The binder covers a helical surface of the DUF1858 domain-containing protein, where acidic side chains lie among polar and hydrophobic ones. It is a nanobody of 113 residues, with three binding loops (CDR1, CDR2 and CDR3) on a supporting framework. Every structure and every effect on binding described here is computed, with none measured.

Target sequence: MEKVTADSSIIETVQMHPEIVNIFMQYGLGCIGCMAANFETIGQGAAAHGIDVEALIADINDCIAEVEGNDKKEAK

Starting nanobody: DVQLQASGGGSVQAGGSLRLSCVASQNSGSIFYMGWYRQVPGSQRERVALIAGGITVYAGSVEGRFTISRDNAKNSIYLQMNNLKPEDSAVYYCRARAHSSYWGQGTQVTVSS

This is the structural model for those sequences.
């Protein structure tokens, strides 16, 4: 339930939400291991690559919400 | 400008199978994730299946019966629907999420007893 932020750990976030890997690839951050070795947080990695951190975080959170949203809205 | 072309809908008897296809006009490298959604009149559009980064997620009501898959070479996703039930009748929409969300026009699936 907790939203991902620019201060969120790269490794922990990807471990918890594997579905976001494509978002990193699309932003040009295709080597998660390389990013994690050089940067601890998502904001650090994005800033080092000149990426709009706010846009990246928004896309990440949208994906996580989409993956999680169905099972809470429809108790069947 | 992603355009989505969905196909494969139609009428089938309960217990039958259908395969929906959705082809995106833009290569898969620009799309974050894709999925299938459905809507019955008077209800909200609901997620049926989603494929993101190799992860697949299904609505509980279809798990074990539906399978989403992706063909990266054709920039397409598919929904294999087995053991169809009358409650699966709906308009099915495909979605591609890139910079924005793009939706197909929808394809009617009708399952009769």
């Amino acid at each position: 339930m907790e939203k991902v932020t620019a201060d969120s750990s790269i490794i922990e976030t990807v471990q918890m939400h594997p579905e976001i890997v494509n978002i990193f690839m699309q932003y040009g951050l295709g080597c998660i291991g390389c990013m994690a070795a050089n940067f601890e947080t998502i904001g650090q990695g994005a800033a080092a690559h000149g990426i709009d951190v706010e846009a990246l975080i928004a896309d990440i959170n949208d994906c996580i919400a989409e993956v999680e949203g169905n099972d809470k809205k429809e108790a069947k | 400008d992603v355009q989505l072309q969905a196909s494969g809908g139609g009428s089938v008897q309960a217990g039958g199978s259908l395969r929906l296809s959705c082809v995106a006009s833009q290569n898969s490298g620009s799309i974050f994730y894709m999925g299938w959604y459905r809507q019955v009149p008077g209800s909200q559009r609901e997620r049926v299946a989603l494929i993101a980064g190799g992860i697949t997620v299904y609505a509980g009501s279809v798990e074990g019966r539906f399978t989403i898959s992706r063909d990266n070479a054709k920039n397409s996703i598919y929904l294999q629907m087995n053991n169809l039930k009358p409650e699966d009748s709906a308009v099915y929409y495909c979605r591609a999420r890139a910079h924005s969300s793009y939706w197909g026009q929808g394809t009617q699936v009708t399952v009769s007893s």

Residues are numbered sequentially along each chain, without an antibody numbering scheme. Each round makes substitutions in the parent sequence, meaning the best nanobody so far, and is compared with it.

## Round 1: G53R

Problem: G53 in CDR2 only grazes target P18, E19 and N22. What does G53R do?

Solution: Predicted affinity falls, so the starting design remains the parent sequence. The variant has no reliable placement on the target. Arginine could in principle pair with target E19, but it may be too long for this spot.

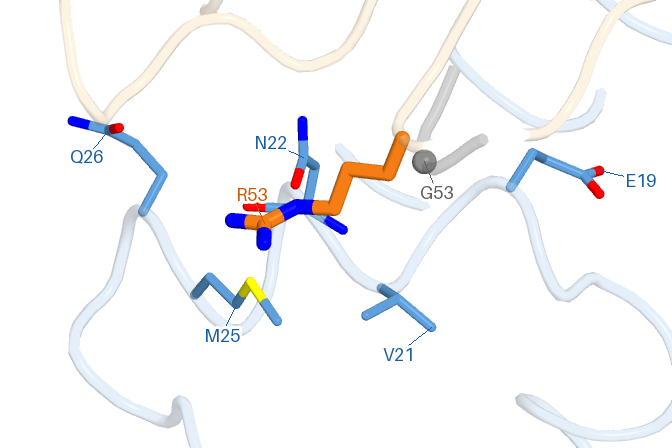
G53R is overlaid on the parent's pose near target E19, V21, N22, M25 and Q26, with the old side chain gray, the new one orange and target residues blue. Throughout, dashed lines are the polar contacts of just the one model drawn; the text goes by what most predictions agree on, which may be fewer bonds.

## Round 2: I31F/G53N/H99F

Problem: I31 in CDR1 brushes target N22 and Q26, G53 brushes target P18, E19 and N22, and H99 in CDR3 has no stable contact. How does I31F/G53N/H99F fare?

Solution: The modelled interaction gets weaker, and the set is dropped. With three loops changed and no trustworthy pose, no single substitution can be blamed.

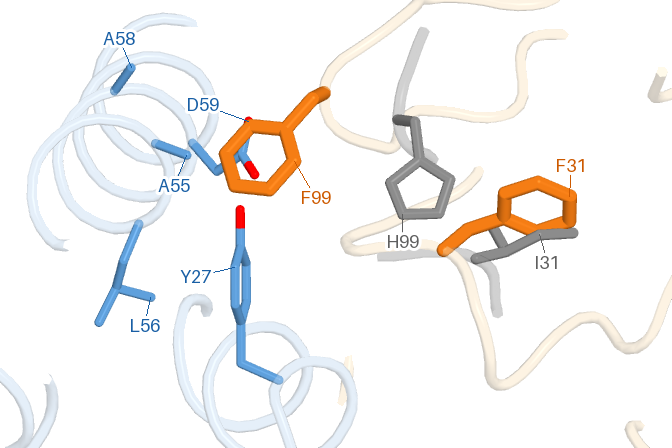
H99F and I31F are overlaid on the parent's pose, with target Y27, A55, L56, A58 and D59.

## Round 3: F32I

Problem: F32 in CDR1 rests against target I23, Q26, Y27 and D59. What follows from F32I?

Solution: Predicted affinity is lower, and phenylalanine stays. The variant's position on the target is uncertain. Isoleucine is also hydrophobic, but its smaller, branched shape probably cannot cover the surface that the flat ring spans.

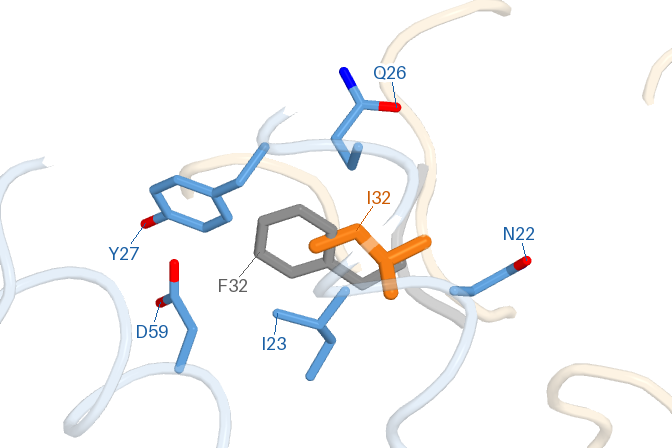
F32I is overlaid on the parent's pose among target N22, I23, Q26, Y27 and D59.

## Round 4: G53N/H99F

Problem: G53 lies lightly against target P18, E19 and N22, while H99 holds no lasting contact. What happens with G53N/H99F?

Solution: Predicted affinity decreases, and neither substitution is kept. No dependable pose emerges to explain why. The pair loses with or without I31F, so that substitution is not needed to account for round 2.

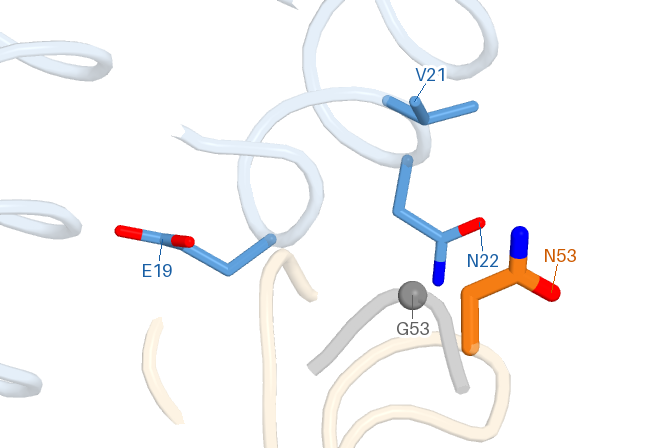
G53N is overlaid on the parent's pose beside target E19, V21 and N22.

## Round 5: I31F/G53N/I55V

Problem: I31 skims target N22 and Q26, and G53 skims target P18, E19 and N22. I55 in CDR2 packs against target P18 and E19. What is the effect of I31F/G53N/I55V?

Solution: Predicted affinity rises, and this variant becomes the parent sequence. The backbone of F31 hydrogen-bonds to target N22. N53 hydrogen-bonds to the backbone of target P18 and packs against E19 and V21. V55 keeps the contacts isoleucine had, while binder F32 loses its contact with target Y27.

The new hydrogen bonds plausibly help seat both loops. Yet I31F and G53N also appear in round 2, so their value seems to depend on the accompanying substitutions, and the credit belongs to the set.

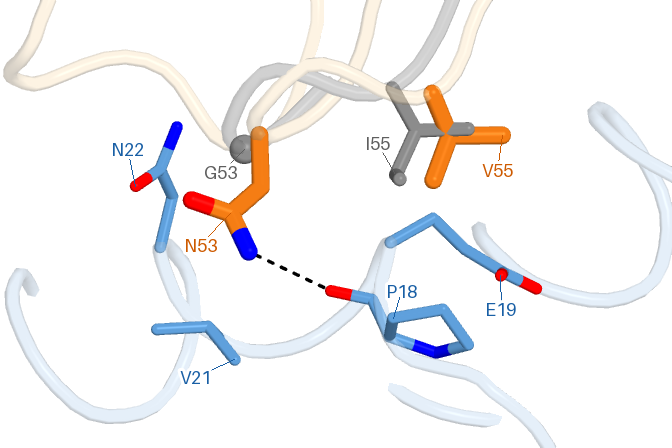
G53N and I55V are shown with target P18, E19, V21 and N22.

## Round 6: F31H/F32P/R95V

Problem: The backbone of F31 bonds to target N22, F32 packs against target I23, Q26 and D59, and R95 in CDR3 forms a salt bridge with target E66. What comes of F31H/F32P/R95V?

Solution: Predicted affinity falls sharply, and the parent sequence stands. No reliable pose is found. Valine cannot form the salt bridge, and proline removes an aromatic ring while constraining the backbone. Either could be costly, but their effects cannot be separated from each other or from F31H.

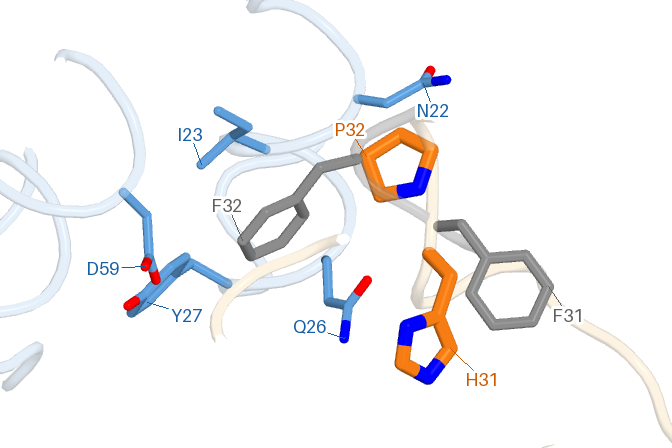
F32P and F31H are overlaid on the parent's pose near target N22, I23, Q26, Y27 and D59.

## Round 7: G29S/A52N

Problem: G29 in CDR1 only just reaches target N22, and A52 in CDR2 sits against target E19. How does G29S/A52N compare?

Solution: Predicted affinity is lower, so both are set aside. The complex is too uncertain to show new contacts. Asparagine may crowd the space where alanine meets target E19, though it is not tested alone.

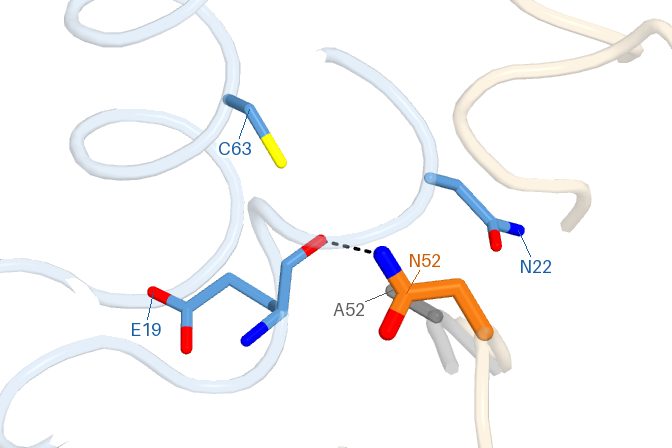
A52N is shown with target E19, N22 and C63.

## Round 8: V57L

Problem: V57 in CDR2 packs against target V67. What does V57L change?

Solution: The modelled interaction gets much weaker, and valine is retained. The variant has no convincing placement. Leucine adds just one carbon but branches farther from the backbone, which suggests that this hydrophobic contact depends closely on shape.

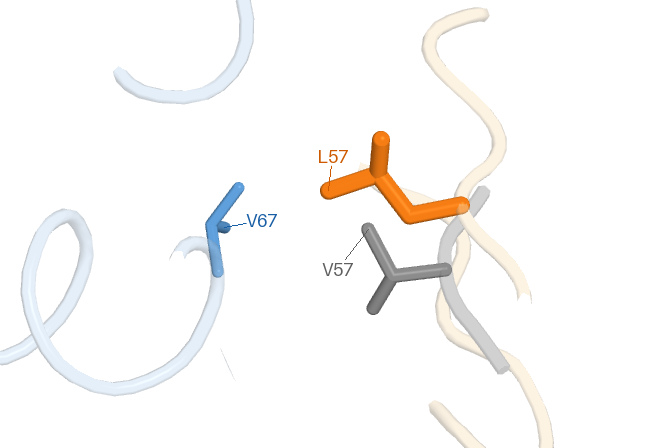
V57L is shown beside target V67.

## Round 9: F31L/L50W/N53P

Problem: F31 bonds through its backbone to target N22, and L50 in CDR2 leans on target E66. N53 bonds to the backbone of target P18 and touches E19 and V21. Where does F31L/L50W/N53P lead?

Solution: Predicted affinity decreases steeply, and the set is discarded. The pose is unresolved. Proline cannot donate a hydrogen bond as asparagine does, and tryptophan may be too bulky beside target E66, but the share of each substitution is unknown.

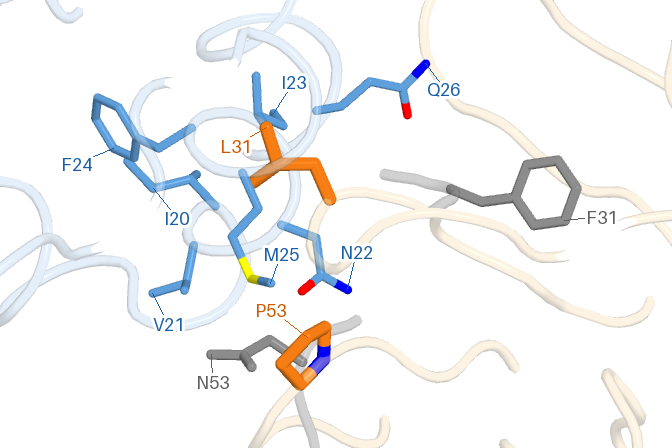
N53P and F31L are overlaid on the parent's pose along target I20 through Q26.

## Round 10: G29Q

Problem: G29 makes only glancing contact with target N22. What does G29Q do?

Solution: Predicted affinity is about the same, and the parent sequence is kept. Q29 merely brushes target N22 and Q26. The position appears to have room for a longer side chain without offering it a firm partner.

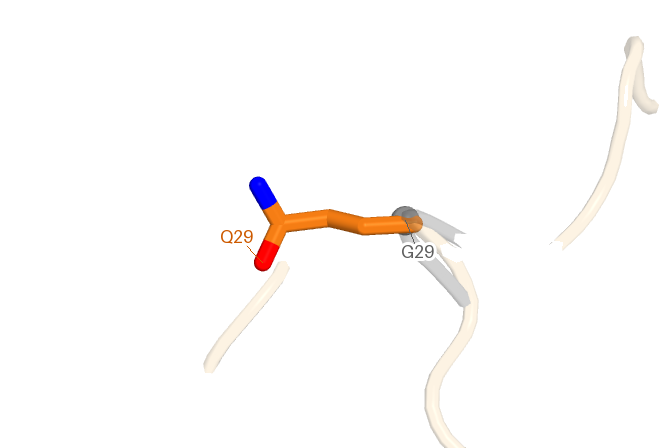
G29Q is shown with no target residue near enough to draw.

## Round 11: S28I

Problem: S28 in CDR1 has no stable contact with the target. How does S28I fare?

Solution: Predicted affinity increases, and I28 enters the parent sequence. Isoleucine makes no stable contact either, so direct contacts do not explain the gain. An effect on the shape of the loop is possible.

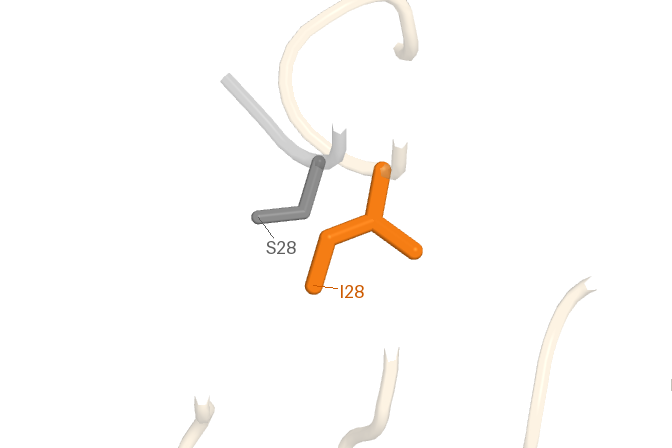
S28I is shown with no target residue within drawing range.

## Round 12: V55T

Problem: V55 packs against target P18 and E19. What happens with V55T?

Solution: The modelled interaction holds roughly steady, and valine stays. T55 only grazes target E19 and V67. Threonine has nearly the shape of valine, with a hydroxyl in place of a methyl, which may be why it is tolerated despite looser packing.

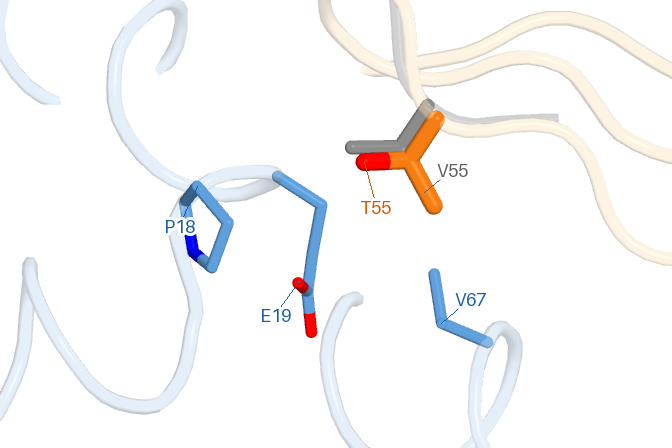
V55T is shown with target P18, E19 and V67.

## Round 13: G29S/H99F

Problem: In the current parent sequence, the backbone of G29 hydrogen-bonds to target Q26, and H99 packs against target Y27. What is the effect of G29S/H99F?

Solution: Predicted affinity is higher, and both substitutions are carried forward. The backbone of S29 bonds to target N22, while F99 packs against target Q26 and Y27. The less polar ring probably suits the face of the tyrosine, though the pair shares the credit.

Both substitutions appear earlier in losing combinations. In rounds 2 and 4, H99 starts with no stable contact, so the loop may now be better placed to use a phenylalanine.

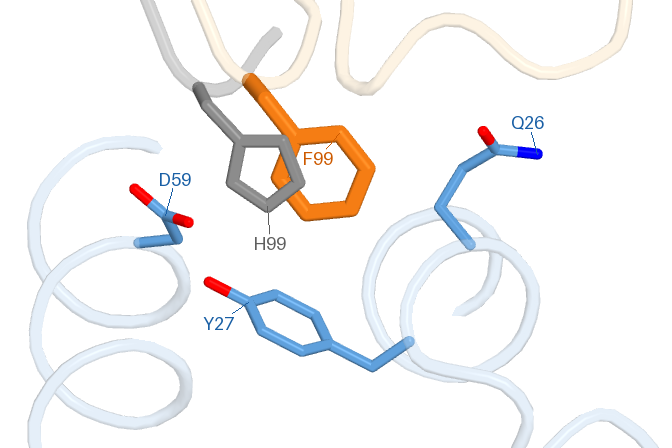
H99F is shown with target Q26, Y27 and D59.

## Round 14: F99N

Problem: F99 lies against target Q26 and Y27. What follows from F99N?

Solution: Predicted affinity falls, so phenylalanine remains. N99 has no lasting contact, and added packing between binder N53 and target V21 does not compensate. This single substitution supports the idea that position 99 contributes through a ring large enough to reach target Y27.

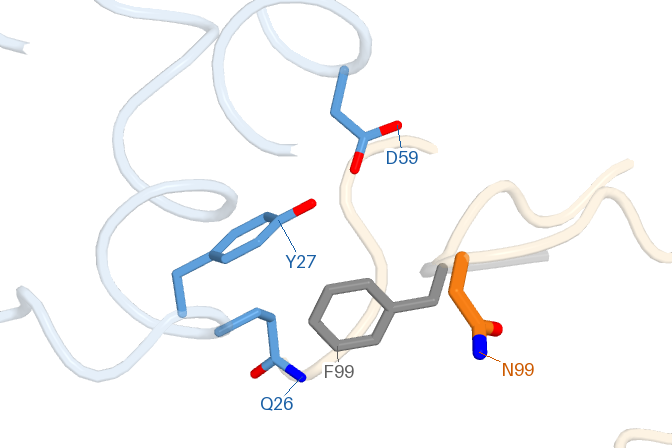
F99N is shown with target Q26, Y27 and D59.

## Round 15: G54V

Problem: G54 in CDR2 holds no stable contact with the target. How does G54V compare?

Solution: The modelled interaction gets stronger, and V54 joins the parent sequence. Valine only brushes target P18, but binder L50 gains packing against target V67. Replacing a flexible glycine may settle CDR2 in a better position.

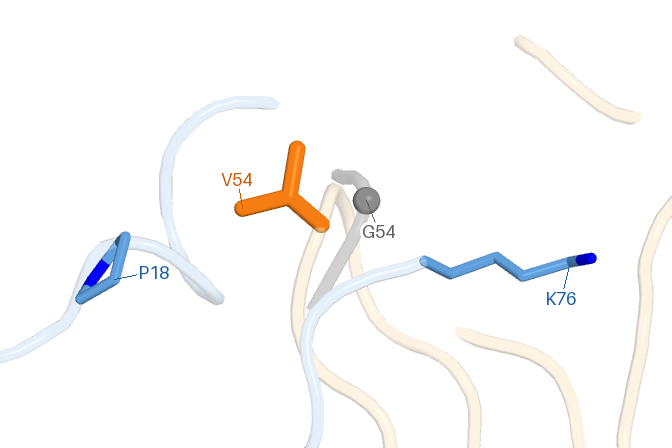
G54V is shown with target P18 and K76.

## Round 16: S100G

Problem: S100 in CDR3 makes no persistent contact with the target. What does S100G change?

Solution: Predicted affinity is essentially unchanged, and serine is kept. Glycine makes no stable contact either, so the serine hydroxyl seems to matter little here.

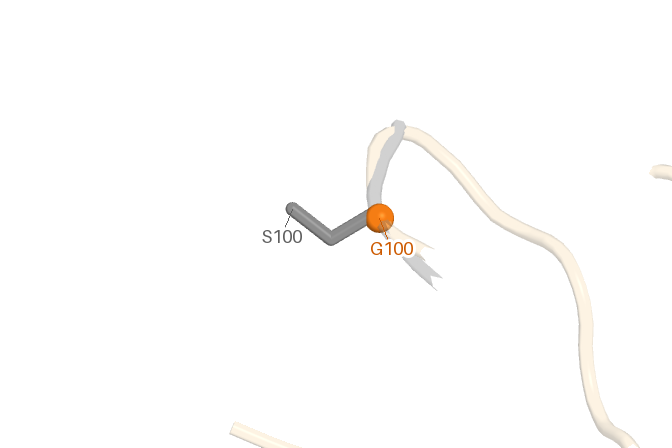
S100G is shown with no target residue close enough to include.

## Round 17: T56I

Problem: T56 in CDR2 lacks a stable target contact. What comes of T56I?

Solution: Predicted affinity stays about level, and the parent sequence stands. I56 also finds no steady partner, so its extra hydrophobic surface probably goes unused.

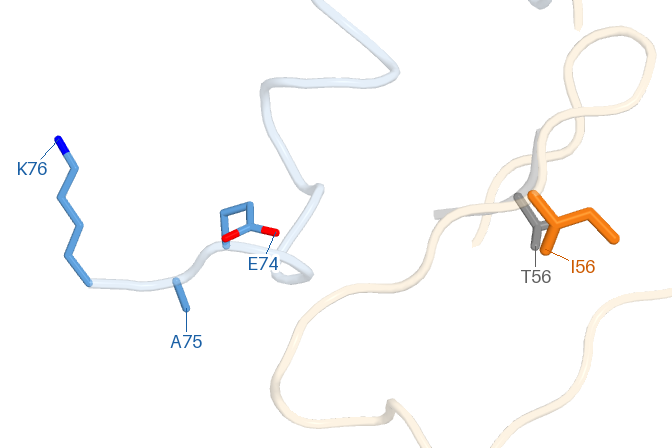
T56I is shown with target E74, A75 and K76.

## Round 18: V55Q

Problem: V55 rests on target P18 and E19. How does V55Q fare?

Solution: Predicted affinity decreases, and valine is retained. Q55 packs against target E19 but no longer against P18. Threonine also gives up that packing with no clear cost, so the likelier difficulty is glutamine's long, flexible side chain in a place suited to compact, branched ones.

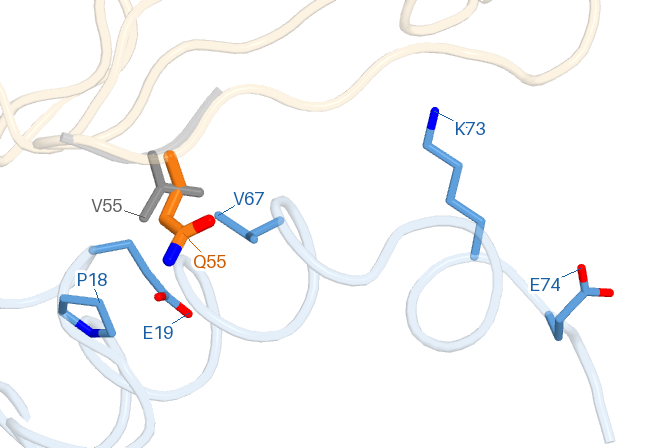
V55Q is shown with target P18, E19, V67, K73 and E74.

## What the target wants from a binder

The best design overall comes from round 15 and carries S28I/G29S/I31F/G53N/G54V/I55V/H99F. Its predicted affinity is far higher than that of the starting nanobody, and its interface is modelled with moderate confidence.

Final nanobody: DVQLQASGGGSVQAGGSLRLSCVASQNISSFFYMGWYRQVPGSQRERVALIANVVTVYAGSVEGRFTISRDNAKNSIYLQMNNLKPEDSAVYYCRARAFSSYWGQGTQVTVSS

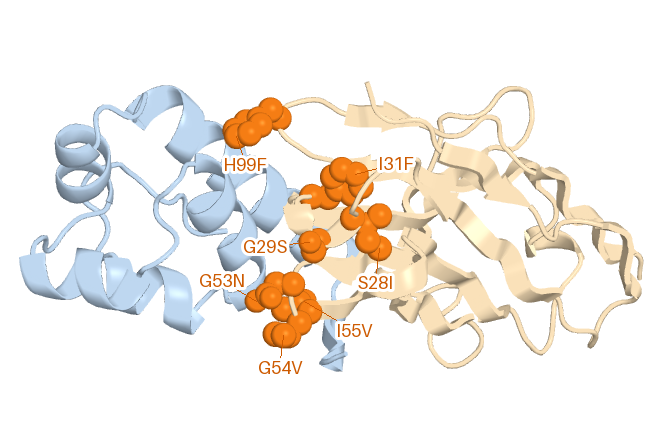
The final complex is shown with the target pale blue, the binder pale orange and the side chains that differ from the start as orange spheres.

The predictions favor aromatic rings around target Q26. Binder F32 covers target I23, Q26 and D59, and F99 covers target Q26 and Y27, with the backbone of F31 bonded to target N22 nearby.

The target's acidic patch is met by positive charges and hydrogen-bond donors. Binder R95 pairs with target E66, and R97 with target D59 and D62. Binder Y33 bonds to target D62, while framework Y37 and R47 bond to target E66, the latter through the target's backbone. None of these is tested alone, so the case for them rests mainly on the modelled contacts.

In CDR2, the predictions favor modest side chains that fit closely: A52, N53 and V55 around target P18 and E19, and L50 and V57 against target V67. I28 and V54 also raise predicted affinity, despite little or no direct contact.

The predictions argue against losing the rings at binder positions 32 and 99, and against longer side chains such as arginine at 53, glutamine at 55 or leucine at 57.